Target, a nucleotidyltransferase domain-containing protein from the Bacteroidota/Chlorobiota group: MVKRHNRAILIAKKYIDHLRKNNIKVEKAYLYGSYANGRAHKDSDIDIVVVSSEFKGSRYDESVRLAKLRRPINLHISPLAYNPKDFTKQNLIPYEAMTNGIRIA

Starting binder, a nanobody (VHH), numbered sequentially along its chain: QVQLQESGGGLVQAGGSLRLSCAASGTIIRLSFSGWYRQAPGKERELVASINRRGITDYADSVKGRFTISRDNAKNTVYLQMNSLKPEDTAVYYCAVVSRLLGLPGLGAQYWGQGTQVTVSS

Predicted starting complex, target first:
């Protein structure tokens, strides 16, 4: 469990570095979900929220773009794109990420 | 699209109990996070309880020990059992769910119910 937790953090940080190399302005990022709460198994998604003011399109379109960039890193990465204006505790995923997640950028 | 229907609200005396239900219908692959928010007049909407896809729950301090969130994945329904109700629990309660979208790994959209009124009298 601890080994999987630490590896997920390293993978997530490598993914954020990869996003930045591909000109995505990552303002905040969080690991959340099963890897953040210690309940992950080997096939669990690595749930990552990426916050950027540059995400001006739909969350769907921006998250698809982020998902395409996971391929050289890890196919279990499950990214979600948020504009800062929507990254508030009024929304479930931001609430979970801020309250129970691990900040990785 | 996903539609949410809340039920189970109403008027109850302090100390009483209510069980809220939120049935999700439409195009659903998998619910990942679900929760109940509430909004009292003149106040901001606040998260009351949440449950993730693995069943891990979280609660606002004001409701811990009194409220229980649960989920029936086969029915795509989220519940909030509210015991030992107090007048300060009076609010419109909103169901919120995140559903994964068909064909897209890791992507989901959050949906809101229309709200159900809970009124707790002295």

All structures and binding effects described here were computed, and none was measured.

## Mutant 1: G35→R

The edit replaced a CDR1 glycine in the starting binder, which served as the first template and could not be placed reliably on the target. With G35→R in place, predicted binding was weaker than for the template. The mutant also lacked a dependable pose, so no contact could explain the loss, and the edit was discarded.

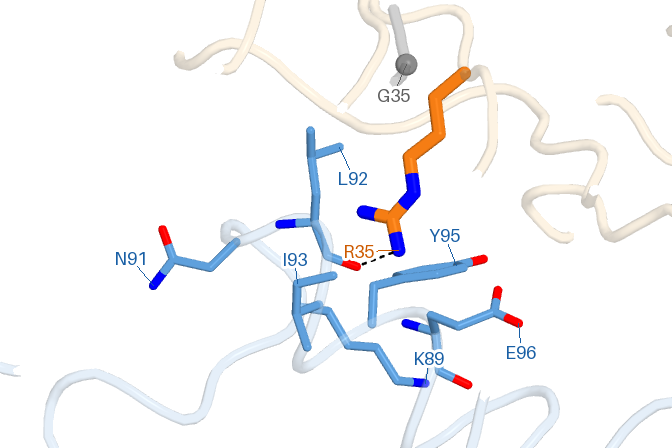
G35→R is shown with target residues K89, N91, L92, I93, Y95 and E96, with the old side chain in gray, the new one in orange and the target's residues in blue. Each close-up shows one of several predicted models, with close polar atoms joined by dashes; a bond that most other predictions lack is treated as absent in the text.

## Mutant 2: G35→P + R53→N + I56→K

One edit fell in CDR1 and two in CDR2, none at a residue with assignable contacts. The computed verdict on the combination was a loss. The binding mode remained undefined, and the effect could not be traced to any one edit. The template was unchanged.

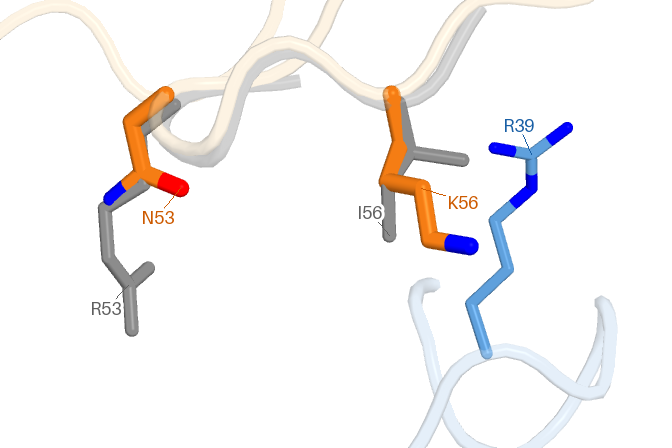
R53→N and I56→K are shown with target R39, the old binder laid onto the new pose.

## Mutant 3: D58→P + P105→Y

These edits removed an acid from CDR2 and a proline from CDR3, both without known partners in the unplaced template. The variant was predicted to bind better and became the template. A pose could now be assigned, in which binder Y105 grazed target Y60 and binder P58 made no lasting contact. Exchanging proline for tyrosine may have freed CDR3 to adopt a more suitable shape, but these sparse contacts did not explain the gain, and neither edit was tested alone.

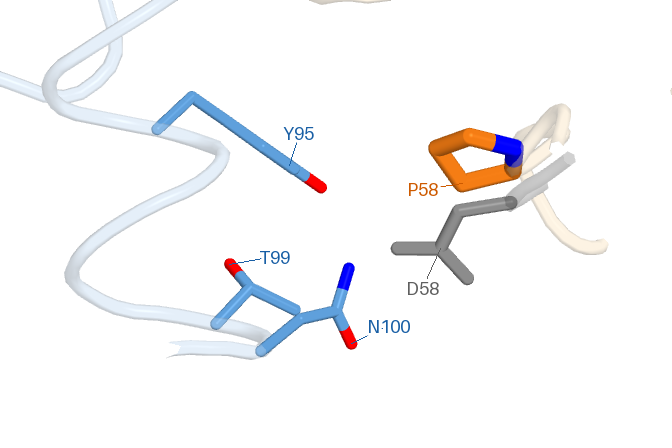
D58→P is shown with target Y95, T99 and N100.

## Mutant 4: G103→R + L104→N

Neither of these adjacent CDR3 residues had a persistent contact with the target. After G103→R + L104→N, the binder showed parity with the template in predicted affinity. Binder R103 found no partner, while the backbone of N104 hydrogen-bonded to target R70. Binder L102, Y105 and L107 also settled against target Y60, A67 and S63, respectively. The added contacts brought no net benefit, and the edits were not kept.

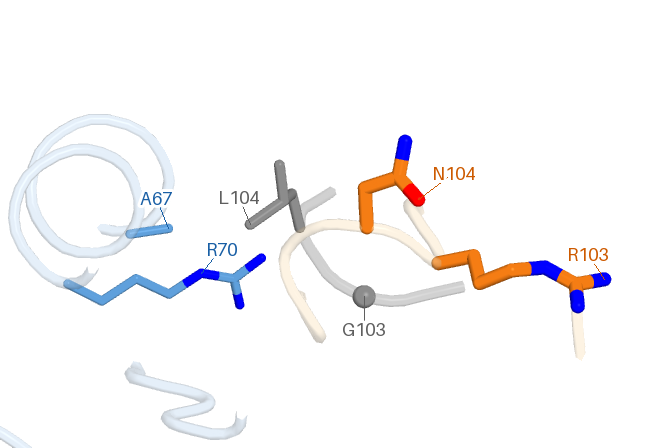
G103→R and L104→N are shown with target A67 and R70.

## Mutant 5: S34→T

Binder S34, in CDR1, lay at the edge of contact with target L92. In the modelled complex, the S34→T variant was predicted to bind less favorably than the template, and it was set aside. It no longer had a reliable pose. Threonine adds a methyl branch close to the backbone, which may have been hard to accommodate here, although no specific clash could be identified.

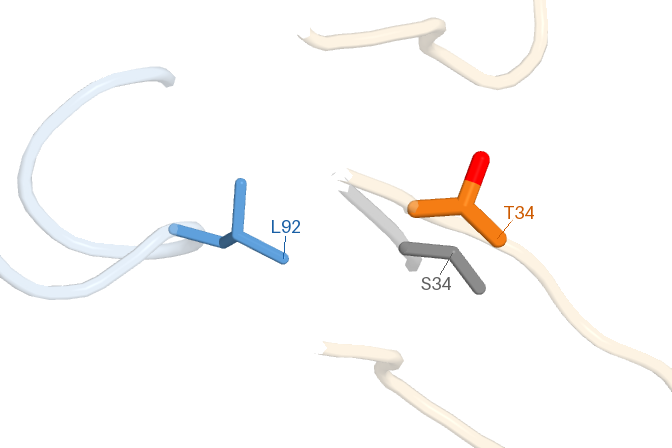
S34→T is shown with target L92.

## Mutant 6: L104→I + L107→Q

In CDR3, binder L104 had no stable partner and L107 rested against target L80. With both edits in place, predicted binding was about the same as for the template. Binder I104 remained unengaged, whereas Q107 kept the L80 contact and also reached target I93. The methylene groups of glutamine may have substituted for part of the leucine surface. Neither edit was carried forward.

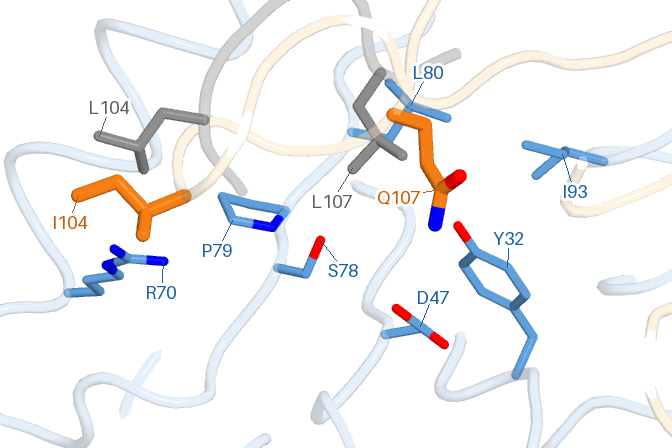
L104→I and L107→Q are shown with target Y32, D47, R70, S78, P79, L80 and I93.

## Mutant 7: Q110→E

Binder Q110, in CDR3, lay against target N91 and L92, hydrogen-bonding to N91 and to the backbone of L92. The computed verdict on Q110→E was a large gain, and this mutant became the template.

E110 gave up the N91 hydrogen bond but bonded to the backbone of both target L92 and I93, while fitting against N91, L92 and I93. The latter two residues begin a helical segment, where backbone NH groups typically lack partners. A carboxylate, which accepts hydrogen bonds through both oxygens, probably capped this site better than an amide. The pose also shifted. Binder R100 came against target D45, and framework R45 of the binder traded a bond from its own backbone to target Q90 for bonds to the Q90 backbone and to N91.

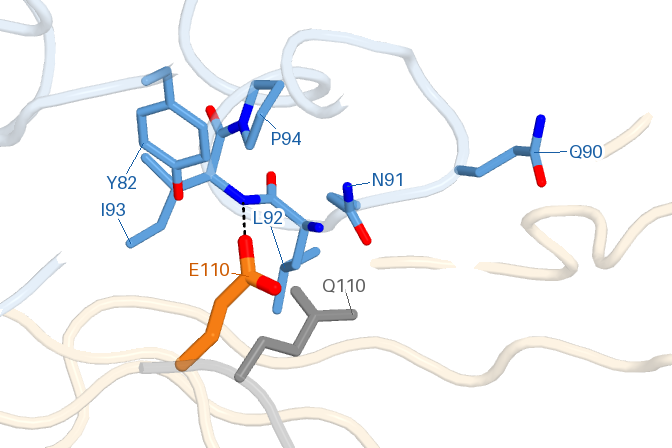
Q110→E is shown with target Y82, Q90, N91, L92, I93 and P94.

## Mutant 8: S50→G + N52→S + A96→V

In CDR2, binder S50 brushed target L92, and N52 brushed target E96 and N100. Binder A96, in CDR3, sat against L92. The variant was predicted to bind worse and was dropped. The shortened G50 and S52 lost touch with the target, V96 retained the L92 contact, and binder F33 parted from target I93. Lost peripheral contacts or crowding by the larger valine could each have been responsible.

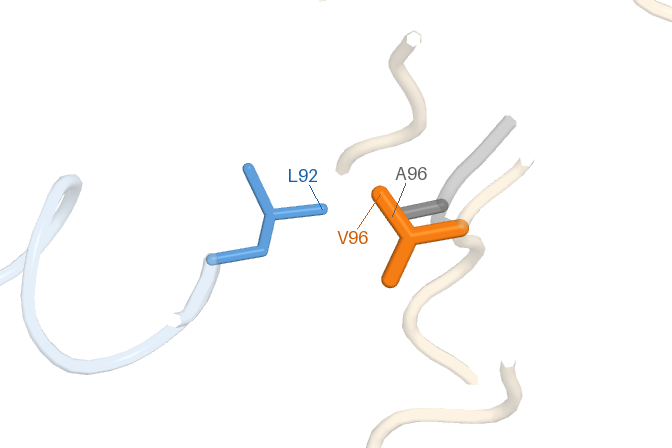
A96→V is shown with target L92.

## Mutant 9: Y105→Q

In the current template, the CDR3 residue Y105 lay across target V64, A67 and K68, and its backbone hydrogen-bonded to target R70. After Y105→Q, the binder showed a large loss in predicted affinity, and tyrosine was retained. Q105 preserved the backbone bond but none of the packing. Binder F33 and E110 also lost their respective contact and backbone bond with target I93, picking up target G33 and Y82 instead. The broad ring probably covered the nonpolar face of the target helix, including the aliphatic stem of K68, in a way that a flexible amide could not.

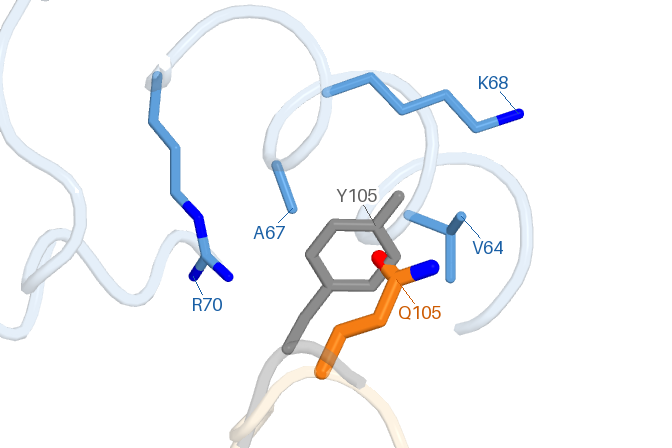
Y105→Q is shown with target V64, A67, K68 and R70.

## Mutant 10: F33→Y

Binder F33, in CDR1, nestled among target Y32, L92, I93 and E96. In complex with the target, the F33→Y variant was computed to bind less favorably than the template, and it was not kept. Y33 stayed against Y32 and E96 but left L92 and I93, suggesting that the added hydroxyl drew the ring away from the hydrophobic pair. Binder R54 also approached target R39, a potentially repulsive pairing. New contacts from binder L107 to target P79 and from binder E110 to target Y82 did not compensate.

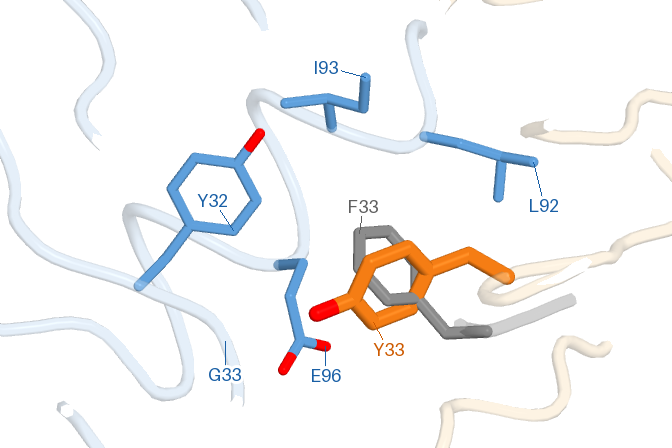
F33→Y is shown with target Y32, G33, L92, I93 and E96.

## Mutant 11: V98→W + R100→H

Both positions lay in CDR3. Binder V98 contacted target L92 and I93, while R100 lay along target D45, formed salt bridges with D45 and D47, and hydrogen-bonded to S78. With both edits in place, predicted binding was much weaker, and the template stood.

W98 touched only I93, and H100 kept only a hydrogen bond to D45. Binder E110 lost its hold on target I93, and binder L107 left target Y60. Histidine is shorter than arginine and mostly uncharged, so it probably served the acidic site poorly, while tryptophan may have displaced its neighbors. The two effects could not be separated.

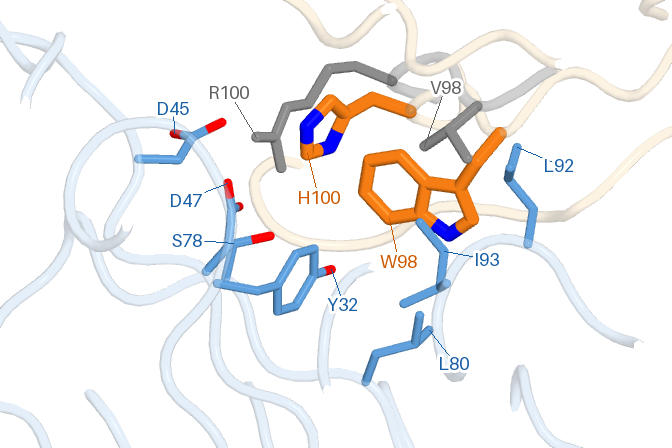
V98→W and R100→H are shown with target Y32, D45, D47, S78, L80, L92 and I93.

## Mutant 12: G108→S

Binder G108, in CDR3, made only glancing contact with target S78 and L80. The computed verdict on G108→S was a gain, and the mutant became the template. S108 skimmed the same residues and also target Y32, while binder F33 lost contact with target I93. These changes did not readily explain the gain. Serine may have restricted the loop's flexibility while remaining small enough to fit.

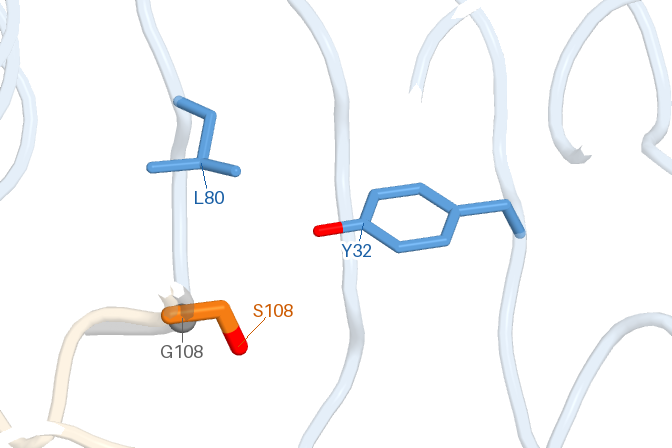
G108→S is shown with target Y32 and L80.

## Mutant 13: R54→G

Binder R54, in CDR2, hydrogen-bonded to the backbone of target N37 and lay against target R39. The R54→G variant gave neither gain nor loss in predicted binding and was not adopted. The G54 backbone bonded to R39, and binder N52 gained a hydrogen bond to target E96. These bonds, perhaps with relief from having two arginines side by side, appeared to offset the lost contacts.

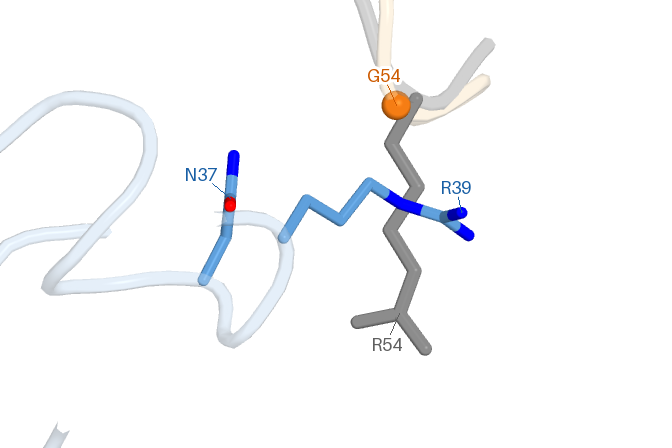
R54→G is shown with target N37 and R39.

## Mutant 14: G35→V

Binder G35, in CDR1, was now in marginal contact with target L92. After G35→V, the binder showed a large loss in predicted affinity, and glycine was retained. V35 pressed against L92, but binder F33 lost target Y32, and binder E110 acquired a bond to target Y82. The absence of a side chain probably left room for L92 or preserved the local backbone shape. The earlier losses with arginine and, among other edits, proline were consistent with this, although those mutants had no defined pose.

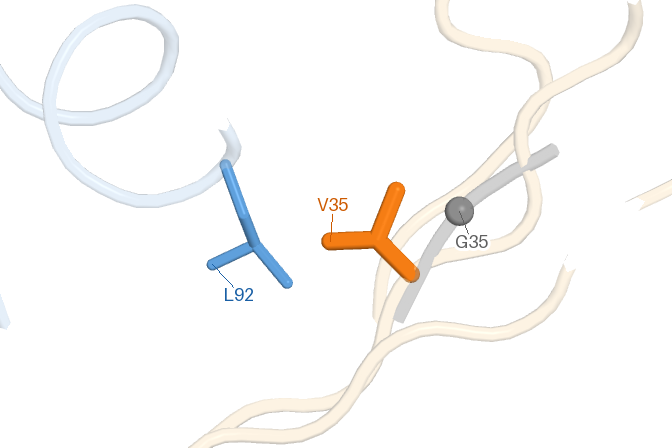
G35→V is shown with target L92.

## Mutant 15: F33→L + R53→S + R54→G

Binder F33, in CDR1, contacted target Y32, L92 and E96. In CDR2, R53 just reached target R39, while R54 lay against R39 and bonded to the backbone of target N37. In the modelled complex, the triple mutant was predicted to bind more favorably than the template, which it replaced.

L33 gave up Y32 but engaged target L92, I93 and E96. S53 hydrogen-bonded to N37, the G54 backbone bonded to R39, and binder N52 both bonded to and lay against target E96. Leucine may have fitted the hydrophobic pair better, and removing both arginines may have eased repulsion from R39. Because R54→G alone had been neutral, the gain probably required at least one of the other edits.

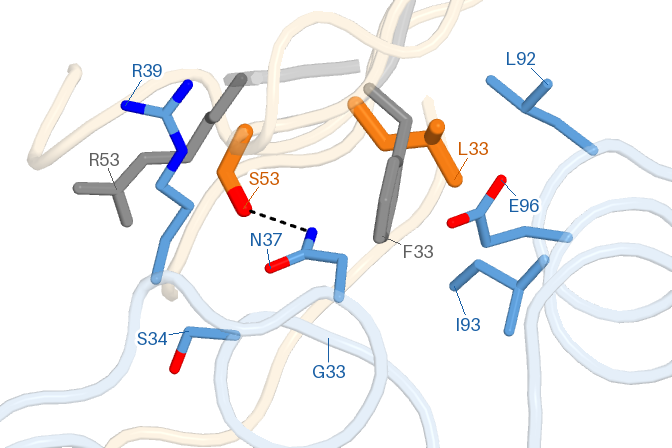
F33→L and R53→S are shown with target G33, S34, N37, R39, L92, I93 and E96.

## Mutant 16: I29→F + N52→T + E110→Q

Binder I29, in CDR1, had no regular partner, and N52, in CDR2, held target E96. E110, in CDR3, lay against target L92 and I93 and bonded to the backbone of both. With the three edits in place, predicted binding was much weaker, and they were discarded.

F29 remained unengaged, T52 lost E96, and Q110 kept only its interactions with L92. In the binder framework, E44 came away from target Q90 and R45 lost its bond to target N91. Given mutant 7, removal of the carboxylate was a likely contributor, though the other edits may have shared in the loss.

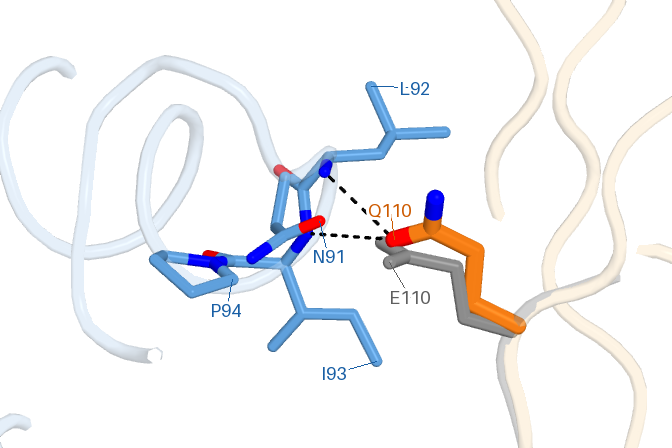
E110→Q is shown with target N91, L92, I93 and P94.

## Final design and target preferences

The best design was mutant 15, which carried F33→L + R53→S + R54→G + D58→P + P105→Y + G108→S + Q110→E. It had a confidently modelled interface and was predicted to bind far better than the starting nanobody.

Final sequence: QVQLQESGGGLVQAGGSLRLSCAASGTIIRLSLSGWYRQAPGKERELVASINSGGITPYADSVKGRFTISRDNAKNTVYLQMNSLKPEDTAVYYCAVVSRLLGLYGLSAEYWGQGTQVTVSS

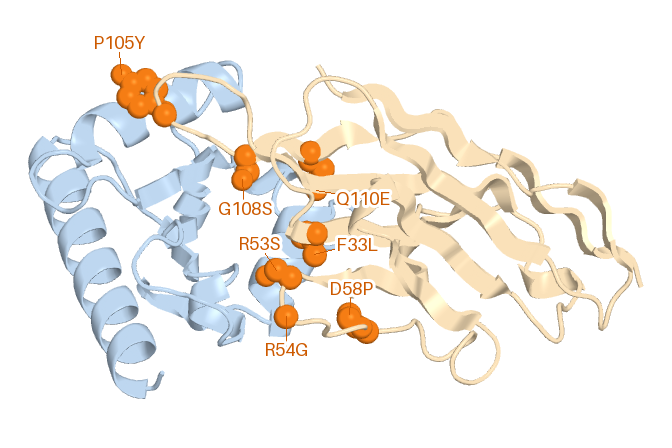
The whole final complex is shown with the target in pale blue, the binder in pale orange and the side chains that differ from the start as orange spheres.

The predictions favored a binder built around target L92 and I93, with a glutamate at binder position 110 to engage their backbone and compact nonpolar residues (L33, A96 and V98) against their side chains. Binder framework residues Y37, E44 and R45 hydrogen-bonded along target K89 to L92, and binder L47 and P58 covered target Y95, although these roles were not tested individually.

On the target helix spanning Y60 to K68, the predictions favored an aromatic ring at binder position 105, flanked by L101 and L107. The acidic target residues D45 and D47 appeared to suit a long cationic side chain, supplied by binder R100, with R30 also pairing with D45. Small or neutral polar residues (N52, S53 and G54) suited the CDR2 edge facing target E96, N37 and R39, and serine was preferred to glycine at binder position 108.

The predictions disfavored added bulk at binder positions 34 and 35, tyrosine at 33, and glutamine at 105 or 110. They also disfavored the combinations that enlarged binder residue 96 or 98 while shortening polar partners elsewhere. Near target L92, they favored leaving room over simply adding contact.